# Changing a minibinder against a SnoaL-like domain-containing protein

The target is a SnoaL-like domain-containing protein.

Target sequence: MTAEAPRLVEEMARRFQAGDADGARALMHPAIRVQQPASLPHGGWYEGHDGMAAMGVAFARHWDRTITDPRVFGDGGNAVQVTTQTWTAKATGRSATVDVVELFAVADGAIVEIRVFQQDTRLLLATLADAVAGSQGTTGQGTTTGGGEHR

Starting binder sequence: MEIIYLREEKKNGLKSALLYRDEKGKIRVKFVSQKDLEVNVEFESIEDADEWIDYVIRKGYGELFIV

A model of the two together, with the target as the first chain:
Amino acid sequence: MTAEAPRLVEEMARRFQAGDADGARALMHPAIRVQQPASLPHGGWYEGHDGMAAMGVAFARHWDRTITDPRVFGDGGNAVQVTTQTWTAKATGRSATVDVVELFAVADGAIVEIRVFQQDTRLLLATLADAVAGSQGTTGQGTTTGGGEHR
Amino acid sequence: MEIIYLREEKKNGLKSALLYRDEKGKIRVKFVSQKDLEVNVEFESIEDADEWIDYVIRKGYGELFIV
């Protein structure tokens, strides 16, 4: 075993950036499992490529995001990707920026598991709170997240 | 199977999205990529599925697989 997992994760990221979604998907095992934090509306385990698509739907119901500054670490069958992500709530326009850590497990040249950790899920959830906590529409939506509207 | 509509949008990696009600009455979308790879997602309503199809057309097929 060599440093396969970091290379595979970097290649997947490159394919996504190039608009090659099918090529990126091909690096993920058909029986892939993905875990999101239980506190999020899209929390839990998702299985297979259909499960990942369902996860994406659940996420995008609430947020748009930008993902920047990827850094990949690891060796052998495991890699960690750290990104900076700004999530903008569709319902409120409020934004929050956190680091996101993704732990990848690789077997037989394919990603078989991803576990996702946001540095602060409470901060992300707070972007949705305008309808529950009353209007807080003046918080930060233009300063750190300015480009998300146009995608 | 009851087809509700088919959107053919060769944009952002997508080829088509078929919105339909399956034999169990569940709302589903079959997304087909420009390389003819498929993914199928269940939705709670036609409105939810319709919004998501618009999102995928706008943002790209890859949005289905970003964690």

All structures and binding effects here are model predictions, so experiments might show something different.

## Step 1

What do Y61K and F65E, both in the binder's second helix, do to the starting design?

Result: Predicted binding is greatly reduced. Y61 lay against target A21 and hydrogen-bonded to R25, while F65 nestled among target F16, R25, M28, H49 and M52. The variant cannot be placed reliably, so its contacts are unknown. Putting charges where two rings covered a largely nonpolar patch is the likely problem. The starting design remains the working design.

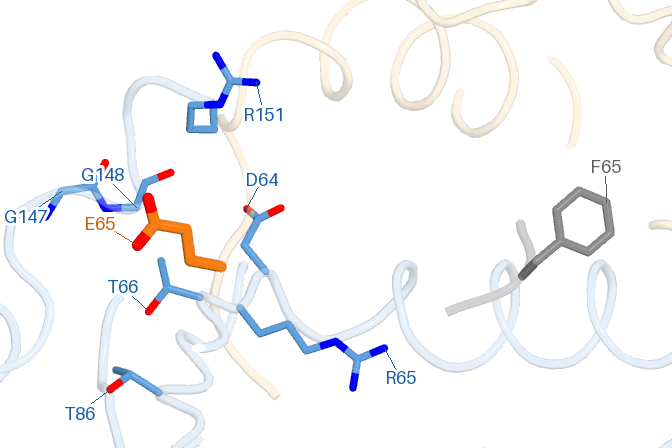
F65E, with the variant laid onto the earlier pose, showing the old side chain in gray, the new in orange and target residues including D64, R65 and T66 in blue. Each close-up shows one of several predicted models, with close polar atoms joined by dashes; some don't hold up in repeat predictions, and the text doesn't count them.

## Step 2

How does the binder fare with L37S and N40S in its fourth strand?

Result: The pair is predicted to be strongly beneficial. L37 merely rested against target D22, whereas S37 hydrogen-bonds to both D22 and R25. A small hydroxyl plausibly suits these charged neighbours better than a hydrocarbon. S40 keeps the backbone hydrogen bond to target D50, and its share of the gain is unknown. Both changes enter the working design.

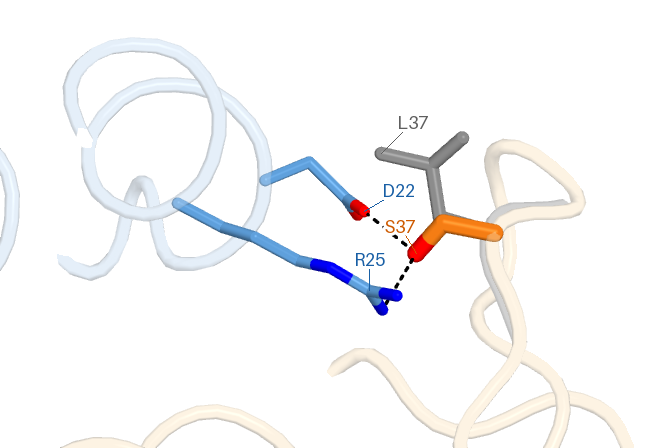
L37S with target D22 and R25.

## Step 3

What follows from V41A, on the same strand?

Result: Predicted binding is reduced. Valine touched target A53 and A54, but alanine reaches only A53, and binder V39 and L64 lose their contacts with that residue. Thinner coverage of this target helix seems to outweigh new contacts made by binder F65 and V67. V41 stays.

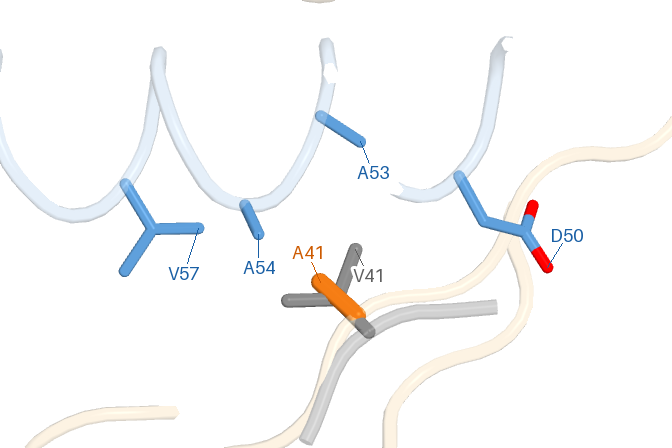
V41A with target D50, A53, A54 and V57.

## Step 4

What if S37L is combined with V67I at the binder's C-terminus?

Result: The combination is predicted to be deleterious. Leucine gives up the hydrogen bonds to target D22 and R25. I67 keeps target Q36 and I114, but trades M55 for M52 and loses a backbone hydrogen bond to R65. This fits a preference for serine at binder position 37, though either change could be responsible. Neither is kept.

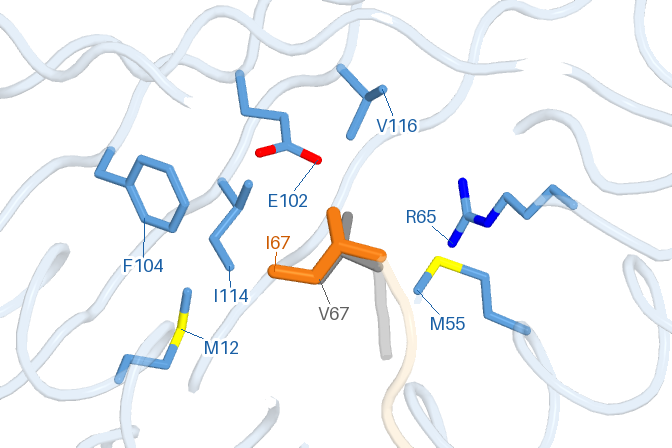
V67I among target residues including M55, R65 and I114.

## Step 5

What is the effect of D48E in the binder's first helix and I66Q in its tail?

Result: Predicted binding is improved. E48 retains the salt bridge to target R61, and binder E44 now forms one too. Glutamate's extra reach may let both acids share the arginine. Binder residue 66 only grazes the target before and after, and several nonpolar contacts shift elsewhere, so the credit cannot be assigned. Both changes are carried forward.

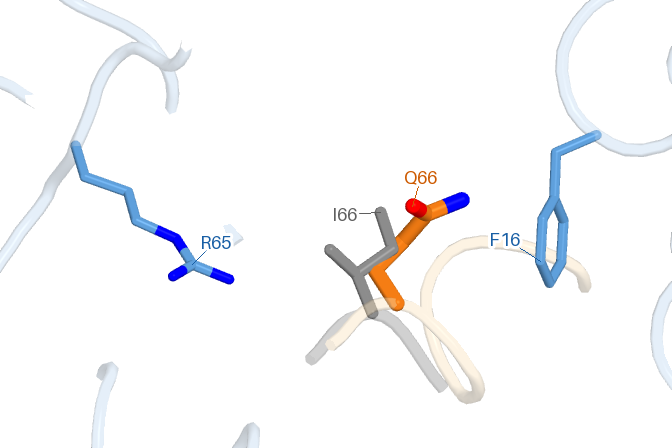
I66Q with target F16 and R65.

## Step 6

How do K35Y, in a binder loop, and Y61H affect binding?

Result: Together they are predicted to be strongly deleterious. Y35 touches target D22 as lysine did, but brings no positive charge to this acidic spot. H61 hydrogen-bonds to target D22 in place of tyrosine's contacts with A21 and R25. The missing charge, the smaller ring or both may be to blame. The working design stands.

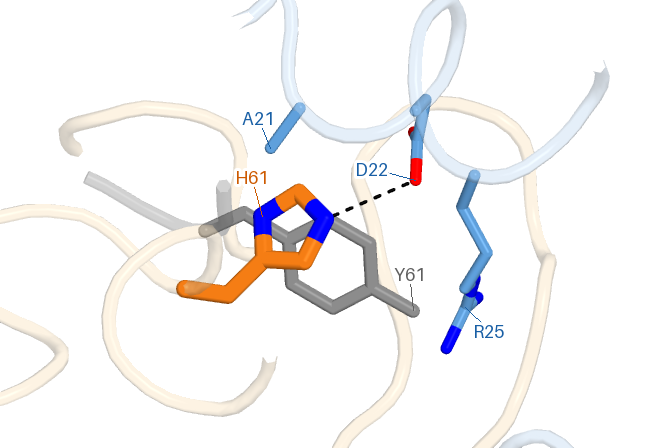
Y61H with target A21, D22 and R25.

## Step 7

What happens with E38K in the fourth strand and G62P in the second helix?

Result: Predicted binding is sharply reduced. Binder residue 38 keeps its backbone hydrogen bond to target R25, but now places a positive charge near that arginine. G62 only brushed target F16 and A21, while proline presses on A21, and binder L64 loses target A53. Charge repulsion and a distorted helix are both plausible causes. Both changes are dropped.

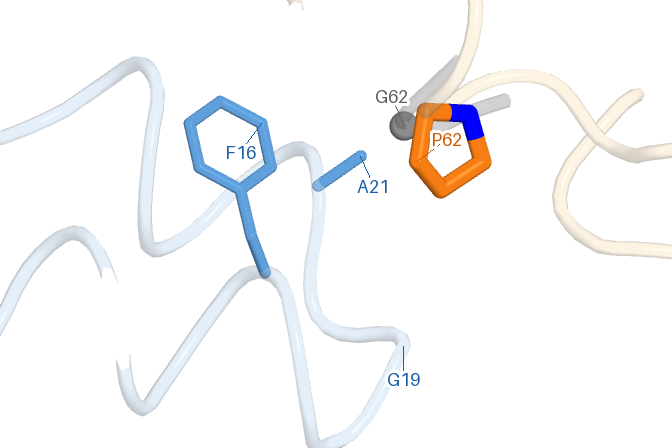
G62P with target F16, G19 and A21.

## Step 8

What does removing a hydroxyl through Y61F do?

Result: This single change is predicted to be beneficial. The ring stays on target A21 and now lies against R25 instead of hydrogen-bonding to it. Binder E38 also loses its backbone bond to R25, while V67 regains target M55. Arginine offers a flat face and a hydrocarbon stem, which may suit a plain ring here. F61 joins the working design.

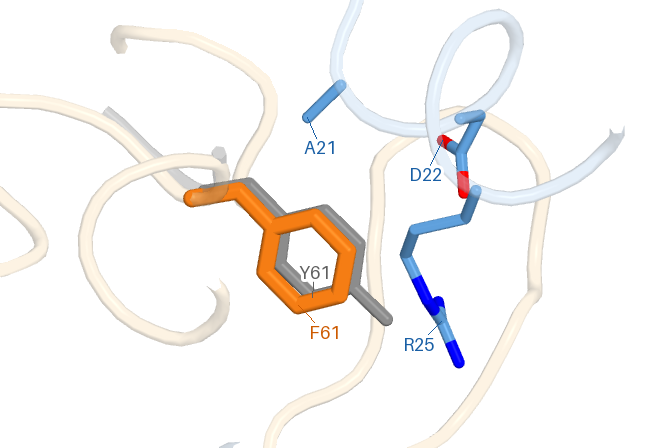
Y61F with target A21, D22 and R25.

## Step 9

How does the design respond to Q34E in a loop and W52I in the first helix?

Result: Predicted binding is essentially unchanged. Binder residue 34 has no lasting target contact in either form. I52 keeps tryptophan's contacts with target V57 and A60, losing G56. Added packing by binder V39 and V41 may offset contacts lost by E44 and F61. A smaller hydrophobic group appears tolerable at position 52, but neither change is adopted.

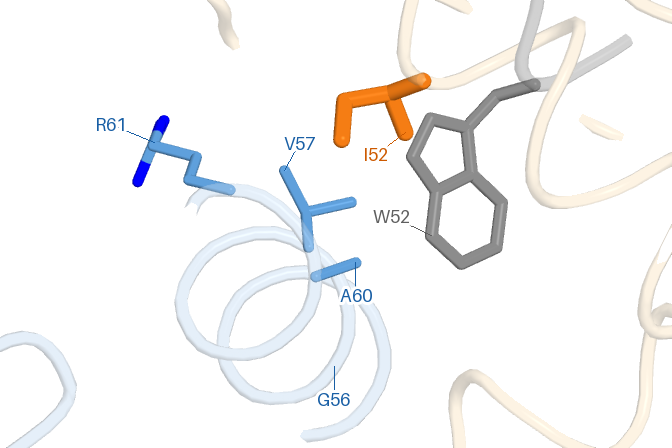
W52I with target G56, V57, A60 and R61.

## Step 10

What does adding a methyl group through G62A do?

Result: The change is predicted to be deleterious. Alanine sits against target A21, which glycine only skimmed. However, binder K35 loses its salt bridge to target D20, and F61 comes off target R25. The fit is probably close enough that even a methyl displaces neighbouring contacts. G62 is retained.

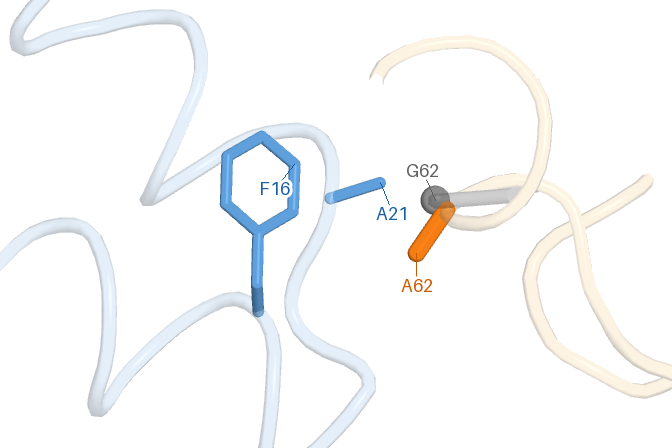
G62A with target F16 and A21.

## Step 11

What comes of pairing L6I, in the binder's first strand, with Q34E?

Result: The pair is predicted to be neutral. Neither position engages the target consistently, before or after, which probably explains the lack of effect. The working design stays as it is.

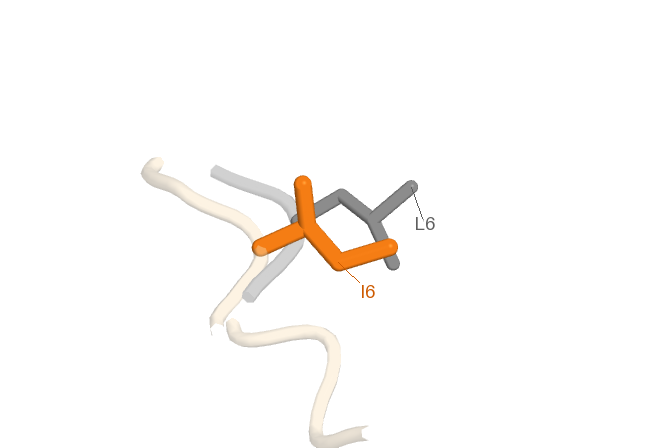
L6I, with no target residue near enough to be drawn.

## Step 12

What if G62A is accompanied by I57E in the first helix?

Result: Predicted binding is reduced. Binder residue 57 makes no stable target contact as either amino acid. A62 meets target G19 and A21, and binder V67 loses target M55. Since G62A alone was predicted to be deleterious in step 10, it could account for this outcome. Neither change is kept.

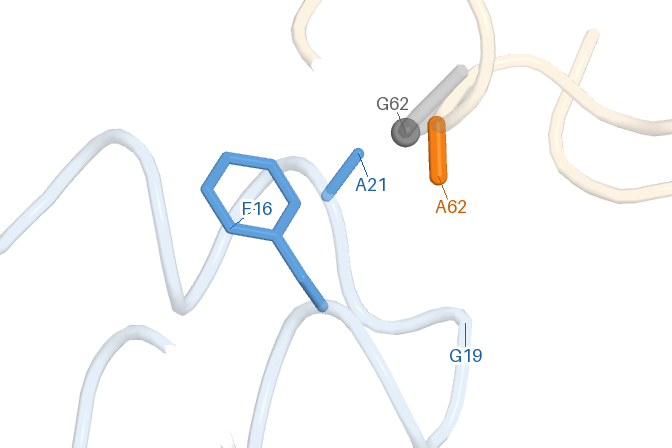
G62A with target F16, G19 and A21.

## Step 13

How does the binder fare with the loop change F43Y together with E48K?

Result: These changes are predicted to be strongly deleterious. Y43 still rests on target V57, but K48 loses the salt bridge to target R61 and finds no other steady partner. Binder E44 also stops packing against R61. Reversing the charge beside an arginine is the likelier cause, although the added hydroxyl is not tested separately. Both are discarded.

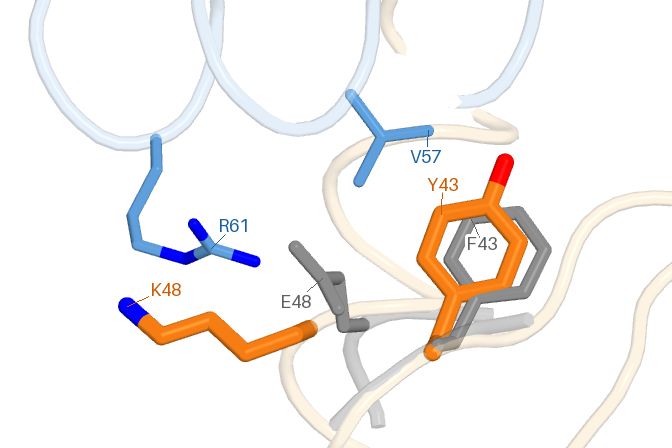
F43Y and E48K with target V57 and R61.

## Step 14

What do E44W, in that same loop, and F65Q do?

Result: Predicted binding is greatly reduced. W44 touches target R61 but cannot replace the salt bridge. Q65 still reaches target F16 and R25, yet loses H49 and sets a polar amide where a ring was. Either loss could matter, and the working design keeps E44 and F65.

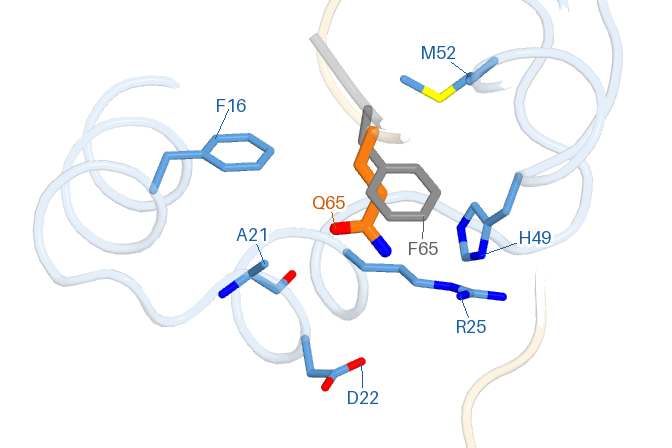
F65Q among target residues including F16, R25 and H49.

## Step 15

What is the effect of enlarging two side chains with F43W and V67Y?

Result: The effect is predicted to be strongly deleterious. W43 remains on target V57, but binder V41 loses that contact and E44 loses its salt bridge to target R61. Y67 keeps target I114 and reaches M12, M52, E102 and F104, giving up M55 and the backbone hydrogen bond to R65. Despite touching more residues, the bulkier pair may unseat the binder. Neither is adopted.

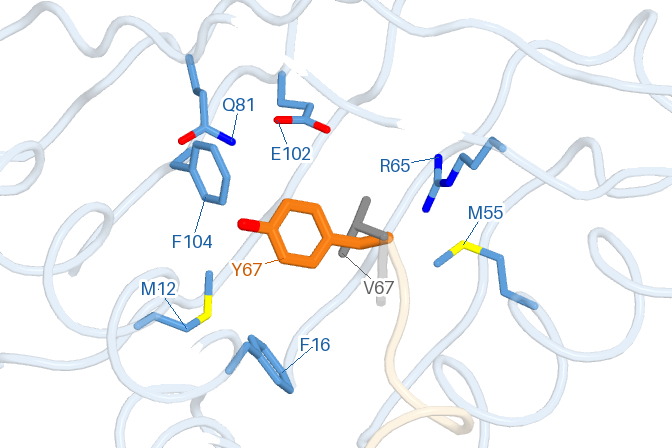
V67Y among target residues including M12, M55, R65, E102 and F104.

## Step 16

What happens when V41W is made along with F61Y?

Result: Predicted binding is severely reduced. V41 had contacted target A53 and V57, and F61 target A21 and R25, but the variant has no dependable modelled placement. Tyrosine at position 61 was accommodated in earlier working designs, so suspicion falls mainly on tryptophan crowding the target helix. The working design is left alone.

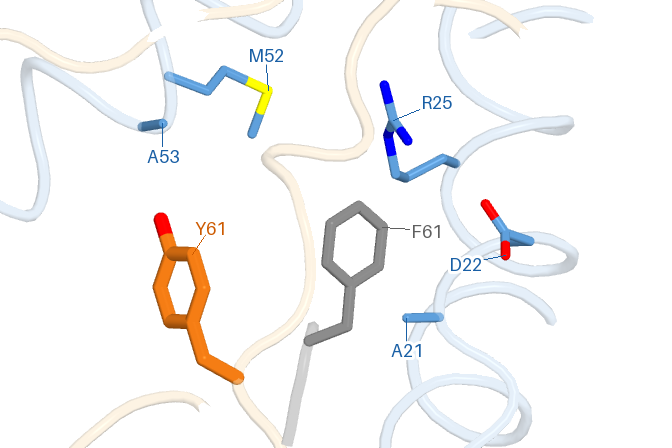
F61Y, with the variant laid onto the earlier pose, near target residues including A21, D22 and R25.

## Step 17

How does L64W, in the binder's second helix, affect the design?

Result: On its own it is predicted to be strongly deleterious. Both side chains contact target A53. Binder V67 loses target M55, while V41, F65 and Q66 each gain a contact. These shifts do not explain so large an effect, though the big ring may fit poorly between the helices. L64 stays.

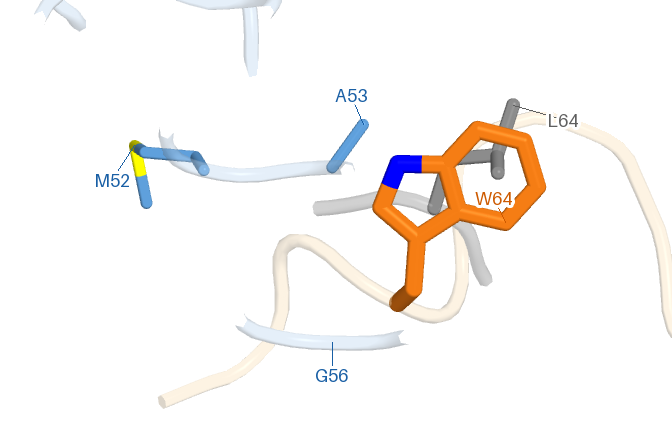
L64W with target M52, A53 and G56.

## Step 18

What does L6I do by itself?

Result: Predicted binding is about unchanged. Neither leucine nor isoleucine makes a persistent target contact from this strand. Taken with step 11, this suggests that L6I and Q34E each matter little. The change is not carried forward.

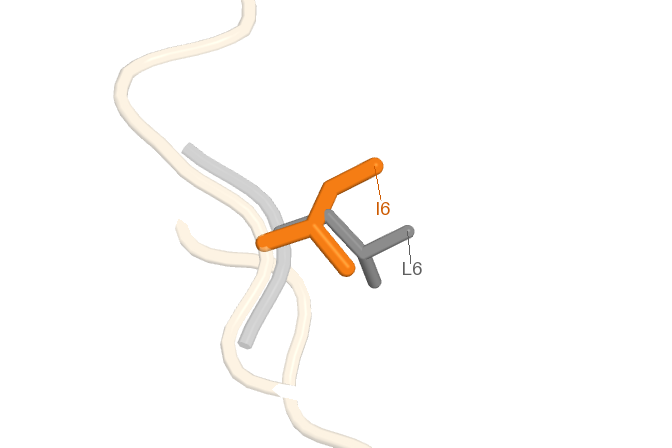
L6I, with no target residue within drawing range.

## The final design and what the predictions favor

The best design is the working design from step 8. It carries L37S, N40S, D48E, Y61F and I66Q, its interface is modelled with confidence, and its predicted binding is greatly improved over the start.

Final binder sequence: MEIIYLREEKKNGLKSALLYRDEKGKIRVKFVSQKDSEVSVEFESIEEADEWIDYVIRKGFGELFQV

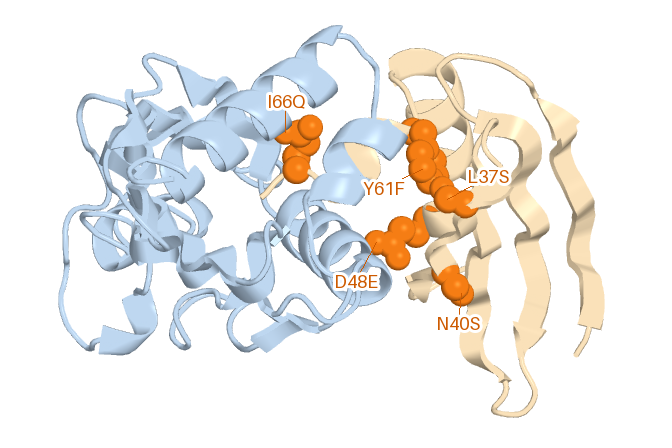
The whole final complex, with the target pale blue, the binder pale orange and the side chains that differ from the start as orange spheres.

Around target D20, D22 and R25, the predictions favor polar partners: hydrogen bonds from binder S33 and S37, and a salt bridge from K35. At target R61 they favor acids, supplied by binder E44 and E48. These preferences are inferred from contacts and paired changes.

Along the target helix from A53 to A60, the favored surface is hydrophobic, formed by binder V41, F43, W52 and L64, with S40 bonding through its backbone to target D50 nearby. Size matters here: valine does better than alanine at position 41, and leucine far better than tryptophan at 64, while 52 appears to accept isoleucine.

Near target F16, A21 and R25, the predictions favor plain aromatic rings at binder positions 61 and 65, with glycine at 62. They also lean toward a compact valine at 67, against target M55 and I114.

The predictions argue against a side chain at binder position 62 and tryptophan at 64. Less certainly, because the changes came in pairs, they disfavor charged or polar replacements for the rings at 61 and 65, loss of the acids facing target R61, and large aromatics at binder positions 41 and 67.